# Fitting a minibinder to a fluoroacetyl-CoA-specific thioesterase-like protein

A valine on one of the target's strands stood out at this site, with hydrophobic side chains from the binder's second helix gathered around it and loops carrying glutamate and arginine nearby. The target was a fluoroacetyl-CoA-specific thioesterase-like domain-containing protein, and the binder was an 88-residue helical minibinder. Every structure here was predicted, and every outcome was inferred from those predictions rather than measured.

Target sequence: MENKIFTLHKTVTEADTAACVGSGSLPVLATPVLIAWMEAAACSCCGELLEEGTTSVGTEMNMRHTAASPVGMKVTVTAELTAVEGRMLSFRVMAEDAAGPIGEGTHTRAIVRSERFMEKTNAKLSQ

Starting binder: GFGRGLAALRGSNASPQATLLTLIFYNNLKMIAEDYREALAKAGDPEALRRAYEARMERLRERHPRKVPEEIFEAMRQDFRDELEELQ

Modelled complex:
């Protein structure tokens, strides 16, 4: 594969709207839902290349949601790997619908040992 | 320890995307070596552990895209083996 890219195809449902998730009052694709789709695309982008028992966790998302999409609109979300620095993976993220671009930005993820990461996180409950 | 494979990658004509994918492989080798260090600290048979962790490296190599000449992967393998020896 020439570029390390992962693409998601989604159709906006009522459950995906700002009105439904509580991030706004209008029945349009919610910004946090678009962010979740971008993160999912980035997570899947490198998943099969990671060592057994590891995954990546998101550490930063910096994006602009530049156009609204109504319920029923098809959205394409793309994540492209742009840098690797130790355990840190950097991505360009993009989204568009049939009328054009709707969002873009950058995203970073850290490679972690899944079991150890969860043990450490859950240990916070016993402090 | 880890440096020979990275230098070979830098000296190659690999595309930017091939370089990024190969760096993921190299980083994974470092993580496997860290796990080996921790396993040694808990006691056990060092030779059996070394074989098991080398097998993990080989399984990772088999799954990884071959976007650069094999001698780059061989240099990275050798860095990994040298690191495991140093940890014993």
């Amino acid at each position: 594969m020439e570029n390390k890219i992962f693409t998601l195809h989604k159709t906006v449902t009522e459950a995906d709207t700002a009105a439904c998730v509580g991030s706004g009052s209008l029945p349009v694709l919610a910004t946090p839902v678009l962010i979740a789709w971008m993160e999912a695309a980035a997570c899947s982008c490198c998943g099969e290349l990671l060592e057994e028992g590891t995954t990546s966790v998101g550490t930063e998302m910096n994006m602009r949601h530049t156009a609204a999409s109504p319920v029923g609109m098809k959205v394409t979300v793309t994540a492209e790997l742009t840098a690797v620095e130790g355990r840190m993976l950097s991505f360009r993220v993009m989204a568009e619908d049939a009328a054009g671009p709707i969002g873009e930005g950058t995203h970073t993820r850290a490679i972690v040992r899944s079991e150890r990461f969860m043990e450490k996180t859950n240990a916070k409950l016993s402090q | 320890g880890f440096g020979r494979g990275l230098a070979a990658l830098r000296g190659s004509n690999a595309s930017p995307q091939a370089t990024l994918l190969t760096l993921i492989f190299y980083n994974n080798l470092k993580m496997i070596a860290e796990d080996y260090r921790e396993a040694l600290a808990k006691a056990g048979d060092p030779e059996a552990l070394r074989r098991a962790y080398e097998a993990r490296m080989e399984r990772l190599r088999e799954r990884h895209p071959r976007k650069v000449p094999e001698e780059i992967f061989e240099a990275m393998r050798q860095d990994f083996r040298d690191e495991l020896e140093e940890l014993q």

Each variant was made from the best design so far, called the reference, and compared with it. All swaps were in the binder.

## Helix 2 against the target's acidic loop and strand

Ile32Trp replaced a helix 2 isoleucine that rested against target Glu51. The calculation disfavored it, and the starting design remained the reference. The variant could not be placed reliably on the target, perhaps because a large, rigid indole was hard to fit beside this loop.

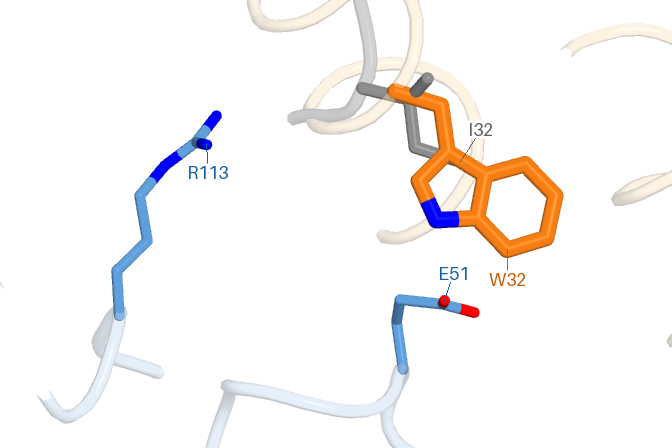
Ile32Trp is shown with the old side chain in gray, the new one in orange, and target Glu51 and Arg113 in blue. Each close-up shows one of several predicted models, with close polar atoms joined by dashes; the text follows the consensus of the predictions, so the two can differ.

Leu20Ala shortened a leucine, earlier in the same helix, that lay across target Leu81, Thr82, Ala83 and Val84. This swap was disfavored too, and no dependable pose emerged. A methyl group probably could not cover the stretch of strand that leucine had shielded from water.

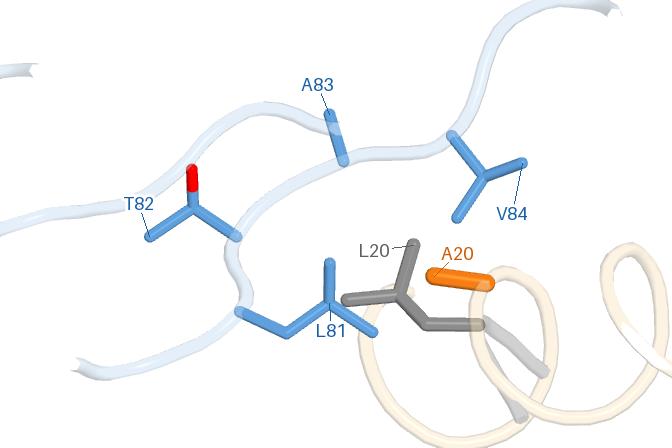
Leu20Ala is shown beside target Leu81, Thr82, Ala83 and Val84.

Ile32Met returned to the isoleucine next to target Glu51. The calculation favored this variant, which became the reference. Methionine touched the same glutamate, so the difference may have been one of fit: a flexible, unbranched chain can follow the aliphatic part of a glutamate more easily than isoleucine or tryptophan can.

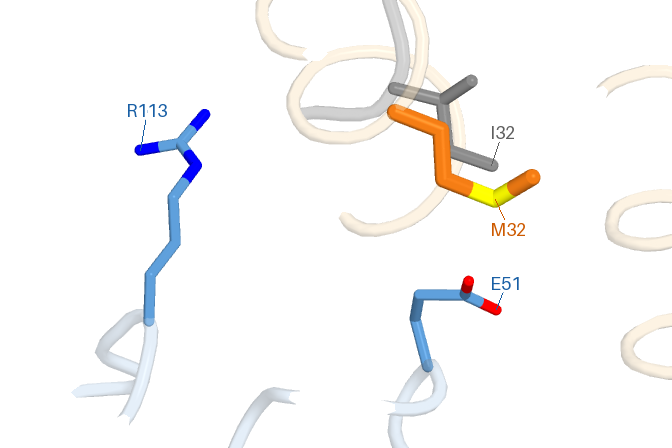
Ile32Met is shown with target Glu51 and Arg113.

Asn28Ile + Met32Ile + Ala33Leu altered the middle of helix 2. Asn28 had hydrogen-bonded to the backbone of target Leu49 and Glu51 while touching Leu50 and Glu51. Binder Met32 also lay against that glutamate, and Ala33 had no lasting partner. The combination was disfavored and dropped.

Ile28 kept only the contact with target Leu50. Binder Arg63 lost its bond to the target's Glu48 backbone, although binder Gln17 and Leu60 gained packing against target Lys4 and Glu51, respectively. Removing an amide that satisfied loop backbone groups was a plausible cost, but so was undoing the methionine swap.

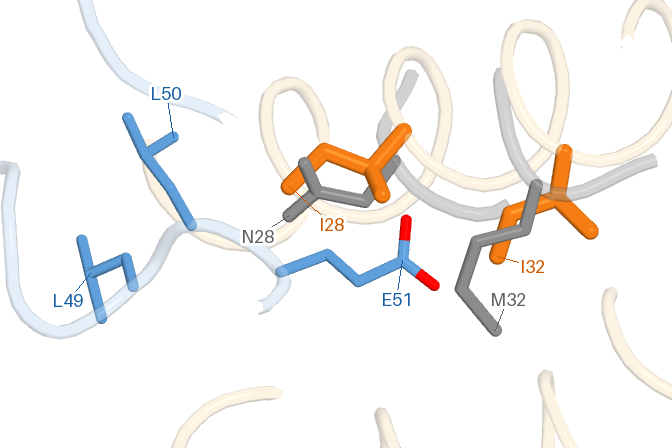
Asn28Ile + Met32Ile is shown against target Leu49, Leu50 and Glu51.

## The rim of the interface

Gln17Ala + Asp35Met + Arg63Glu changed widely spaced polar residues. Gln17, early in helix 2, had touched target Glu2 and Asn3 and bonded to the backbone of Lys4 and Leu81. Binder Asp35 had formed a salt bridge with target Arg113, and Arg63 in helix 3 had bonded to the backbone of target Glu48 and Leu50.

The calculation strongly disfavored the variant and gave it no trustworthy pose. Methionine cannot form a salt bridge, and a glutamate side chain cannot donate hydrogen bonds to carbonyls as arginine does. Either loss might have mattered, but no swap could be singled out.

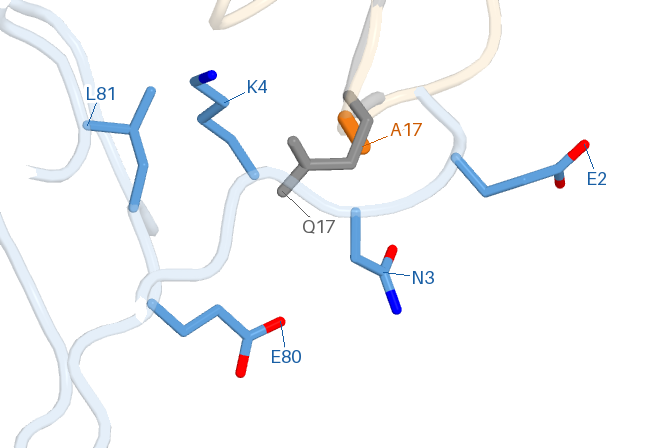
Gln17Ala is shown near target Glu2, Asn3, Lys4, Glu80 and Leu81, with the variant laid onto the earlier design's pose.

His64Phe lay in the loop after helix 3, where histidine touched target Leu49 and hydrogen-bonded to its backbone. The swap was favored and joined Met32 in the reference. Phenylalanine gave up the hydrogen bond but stayed against the leucine, suggesting that a nonpolar ring suited this spot better than a polar one.

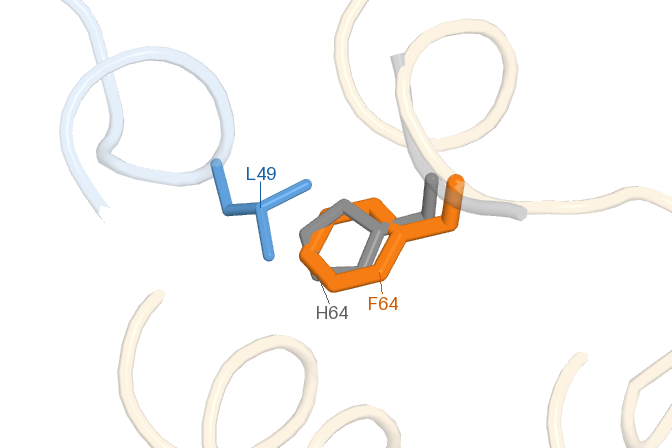
His64Phe is shown next to target Leu49.

## The start of helix 2 and positions away from the target

Gln17Tyr + Leu20Ile + Leu23Ile reshaped the first turns of helix 2. Gln17 had contacted target Asn3 and bonded to the Lys4 and Leu81 backbone. Binder Leu20 had covered target Leu81 through Val84, and Leu23 had met that same valine. This set was strongly disfavored, with no reliable placement on the target. Beta-branched isoleucines may have fitted the strand poorly, or tyrosine may have crowded the target's N-terminal loop.

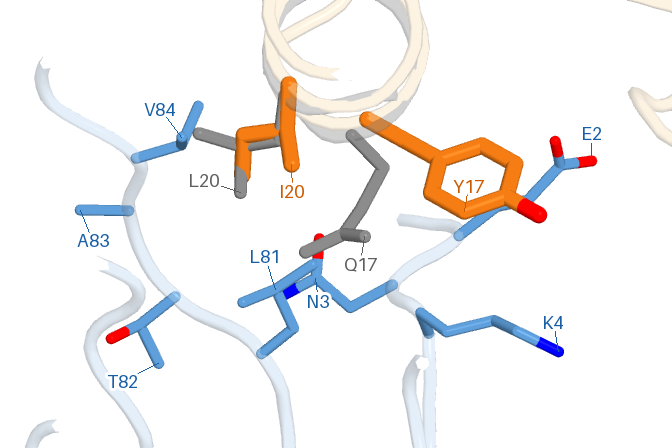
Gln17Tyr + Leu20Ile is shown with target Glu2 to Lys4 and Leu81 to Val84.

Gln17Glu + Phe73Leu + Glu74Ala changed the same glutamine, with the same contacts, along with two helix 4 residues that had no regular contact with the target. The calculation favored the variant, and all three swaps were carried forward.

Glu17 lay against target Asn3 and Lys4 without the former backbone bonds, and binder Ile24 gained a contact with target Cys46. Leu73 and Ala74 stayed out of the interface. A negative charge near the target lysine could have helped, as could a change in how the binder's helices packed together, so the credit belonged to the set.

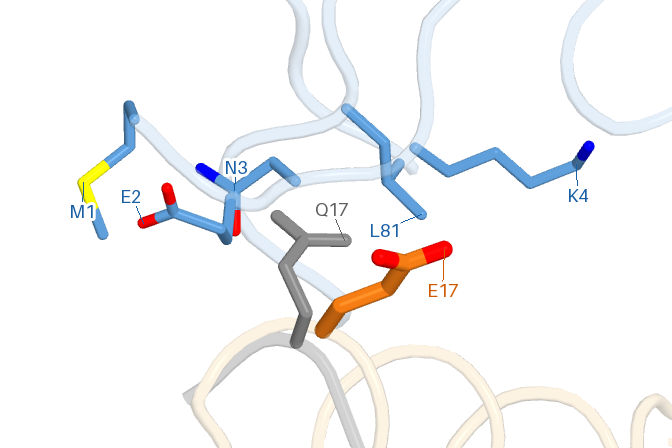
Gln17Glu is shown with target Met1 to Lys4 and Leu81.

Ala33Leu, this time alone, enlarged a helix 2 residue that had no stable target partner. The calculation was essentially indifferent, and the reference kept alanine. Leucine found no partner either, which made it an unlikely cause of the earlier result with Asn28Ile + Met32Ile + Ala33Leu.

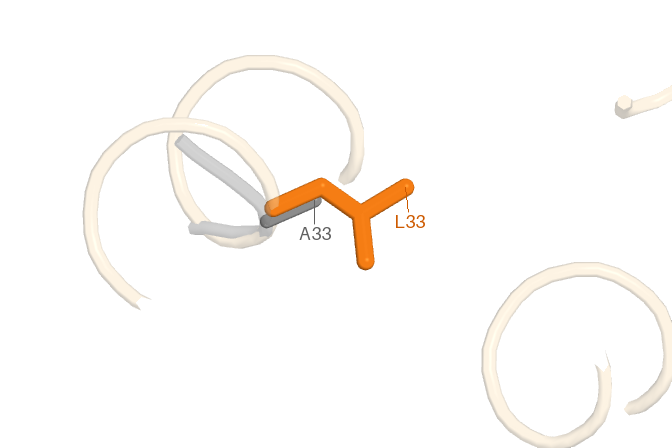
Ala33Leu is shown with no target residue close enough to draw.

Glu17Gln + Leu20Lys + Glu38Gln spanned helix 2. Glu17 had touched target Asn3 and Lys4, Leu20 had covered the target strand from Leu81 to Val84, and Glu38 had paired with target Arg116. The variant came out disfavored.

Gln17 touched target Glu2 through Lys4 and bonded to the Asn3 backbone. Lys20 still lay along the strand and added a bond to the backbone of target Leu81. However, Gln38 lost the salt bridge, binder Ile24 left target Cys46, and binder Asn27 left target Gly86. Partly burying a lysine charge and removing an ion pair were both plausible costs.

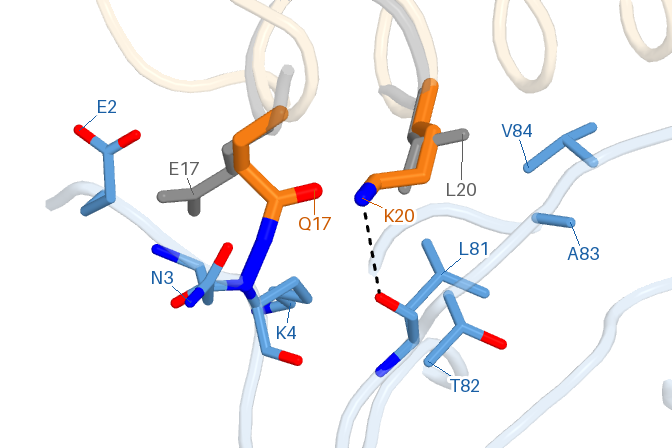
Leu20Lys + Glu17Gln is shown beside target Glu2 to Lys4 and Leu81 to Val84.

Thr19Val exchanged a hydroxyl for a methyl at a helix 2 position with no persistent target contact. The calculation disfavored it. Valine also stayed clear of the target, but nearby contacts shifted: target Asn3 met binder Leu21 and Pro65 instead of Glu17, and Leu21 left target Lys4. The effect may therefore have been indirect, through the seating of the target's N-terminal loop.

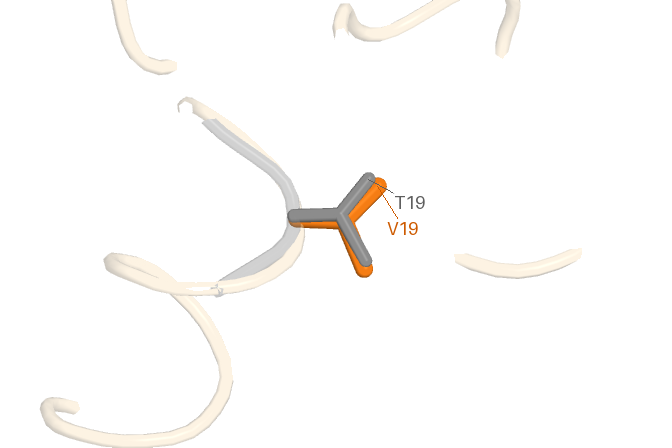
Thr19Val is shown without target residues, none being near enough.

Pro16Tyr + Glu17His + Ile24Met replaced a proline that grazed target Asn3, the glutamate against target Asn3 and Lys4, and an isoleucine nestled among target Cys46, Val84 and Leu89. It was heavily disfavored.

Yet new contacts appeared. Tyr16 touched target Thr82 and bonded to its backbone, while His17 bonded to target Asn3, Glu80 and the Leu81 backbone. Met24 added target Leu49 to the isoleucine's partners, and binder Lys67 reached target Met1. These contacts did not explain the result, and a busier interface was no guarantee of a better prediction.

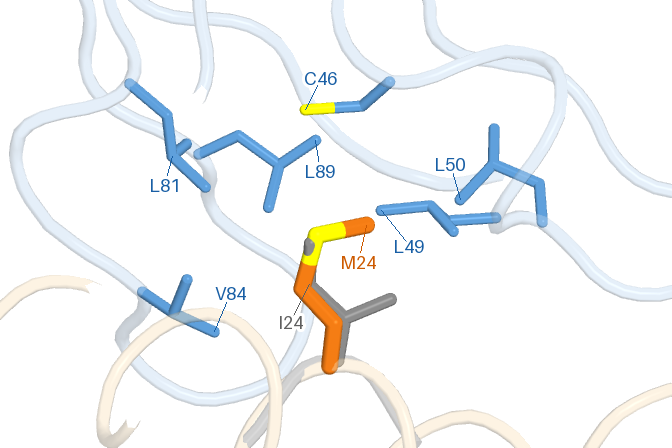
Ile24Met is shown among target Cys46, Leu49, Leu50, Leu81, Val84 and Leu89.

## Helix 3 beside the acidic loop

Arg59Tyr replaced a helix 3 arginine that only brushed target Glu52 in the reference. The calculation disfavored this by a wide margin. Tyrosine made no lasting target contact, and binder Asn27 lost touch with target Gly86. The arginine had formed a salt bridge with Glu52 in the starting design, so its charge may still have complemented the acidic loop from a distance.

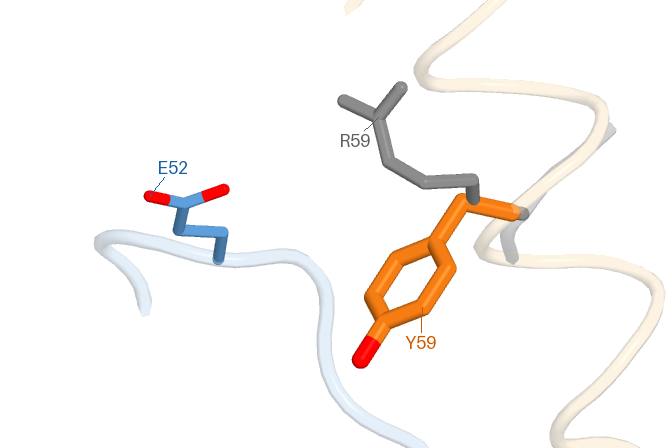
Arg59Tyr is shown near target Glu52.

Arg51Gln neutralized another helix 3 arginine, one with no consistent target partner. It was neither favored nor disfavored, and the reference stood. Glutamine also made no steady contact, suggesting that the location of a positive charge mattered more than the binder's net charge.

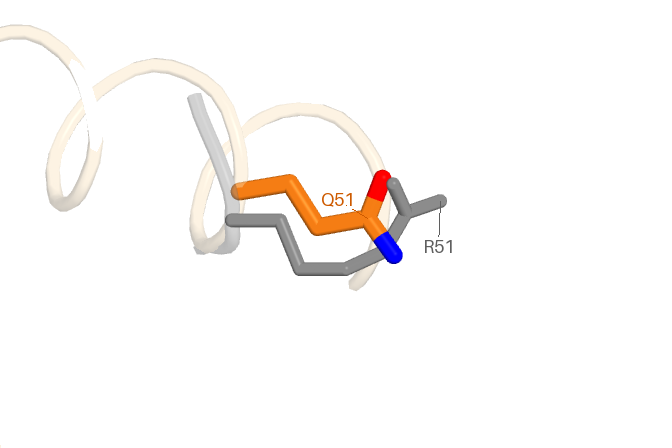
Arg51Gln is shown with no target residue in drawing range.

## Helix 2 from the target's arginines to its hydrophobic patch

Glu38His changed the glutamate late in helix 2 that formed a salt bridge with target Arg116. The swap was disfavored. Histidine held no target residue, and at the helix's other end Glu17 lost target Asn3 while binder Leu21 moved from target Lys4 to Asn3. As with glutamine here, a largely neutral side chain probably could not stand in for the acid.

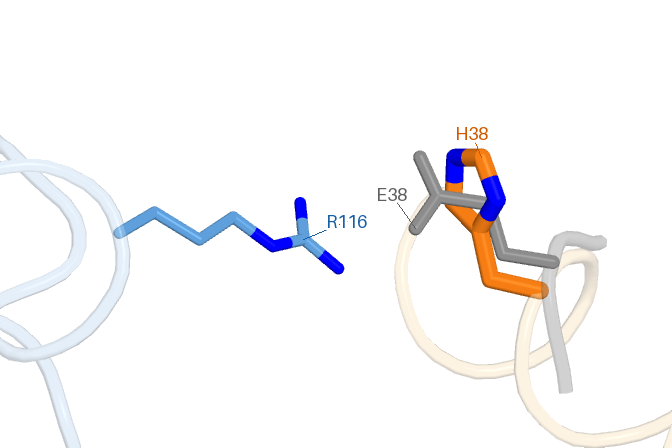
Glu38His is shown with target Arg116.

Asn27Gly removed a mid-helix side chain that rested on target Gly86 and Arg87. The calculation came down strongly against it. Glycine lost those contacts, and the backbone of binder Met31 lost its hydrogen bond to target Arg113. A gap at the interface and glycine's tendency to loosen helices may both have contributed.

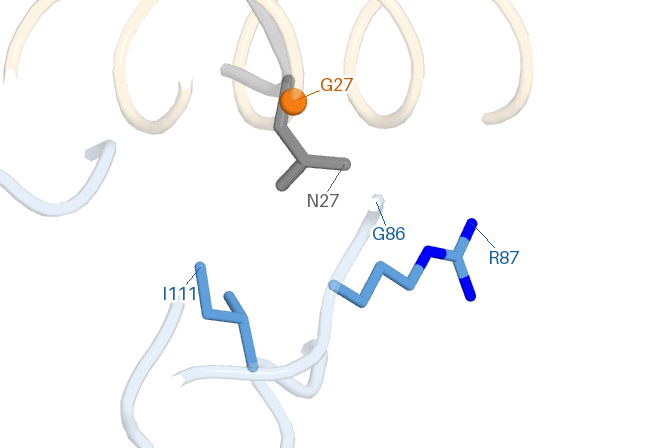
Asn27Gly is shown beside target Gly86, Arg87 and Ile111.

Ile24Asp put an acid in place of the isoleucine that contacted target Cys46, Val84 and Leu89. It was strongly disfavored, and the prediction settled on no credible pose. The likely reason was the cost of stripping water from a carboxylate in a hydrophobic patch.

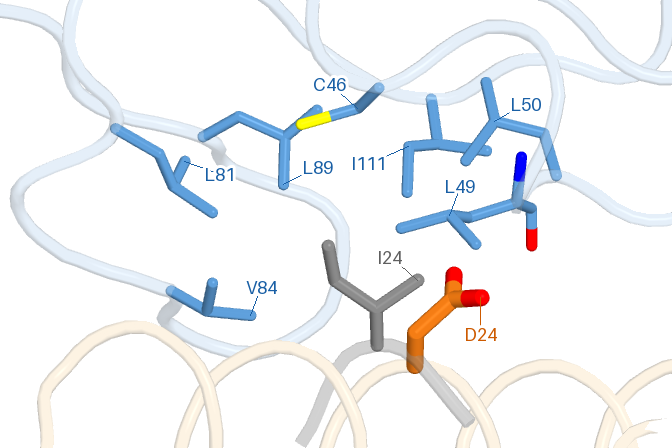
Ile24Asp is shown amid target residues including Cys46, Val84 and Leu89, with the variant laid onto the earlier design's pose.

## The whole interface

The best design carried Gln17Glu + Ile32Met + His64Phe + Phe73Leu + Glu74Ala. The calculation favored it far above the start and predicted its interface with confidence.

Final binder: GFGRGLAALRGSNASPEATLLTLIFYNNLKMMAEDYREALAKAGDPEALRRAYEARMERLRERFPRKVPEEILAAMRQDFRDELEELQ

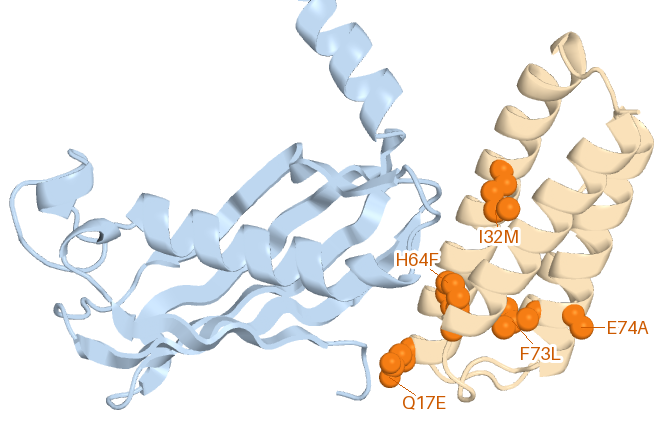
The final complex is shown with the target in pale blue, the binder in pale orange, and side chains that differ from the start as orange spheres.

The predictions favored a helix with a hydrophobic center: binder Leu20, Leu23 and Ile24 around target Val84, with Ile24 also reaching Cys46 and Leu89. Next along the helix, Asn27 filled the space by target Gly86 and Arg87, while Asn28 offered an amide to the acidic loop's backbone. Single swaps supported a flexible methionine at binder position 32 against target Glu51 and a nonpolar ring at position 64 against target Leu49.

Around that center, the favored design matched charges. Binder Glu34, Asp35 and Glu38 faced the target's Arg87, Arg113 and Arg116 cluster, and binder Arg56, Arg59 and Arg63 faced the acidic stretch from target Glu48 to Glu52. Binder Glu17 sat by target Lys4, although it was favored only as part of a set.

The predictions argued against shrinking binder positions 20 or 27, putting an acid at 24 or tryptophan at 32, and giving up the charges at 38 or 59. They also favored keeping Thr19 over valine, even though neither held a contact with the target.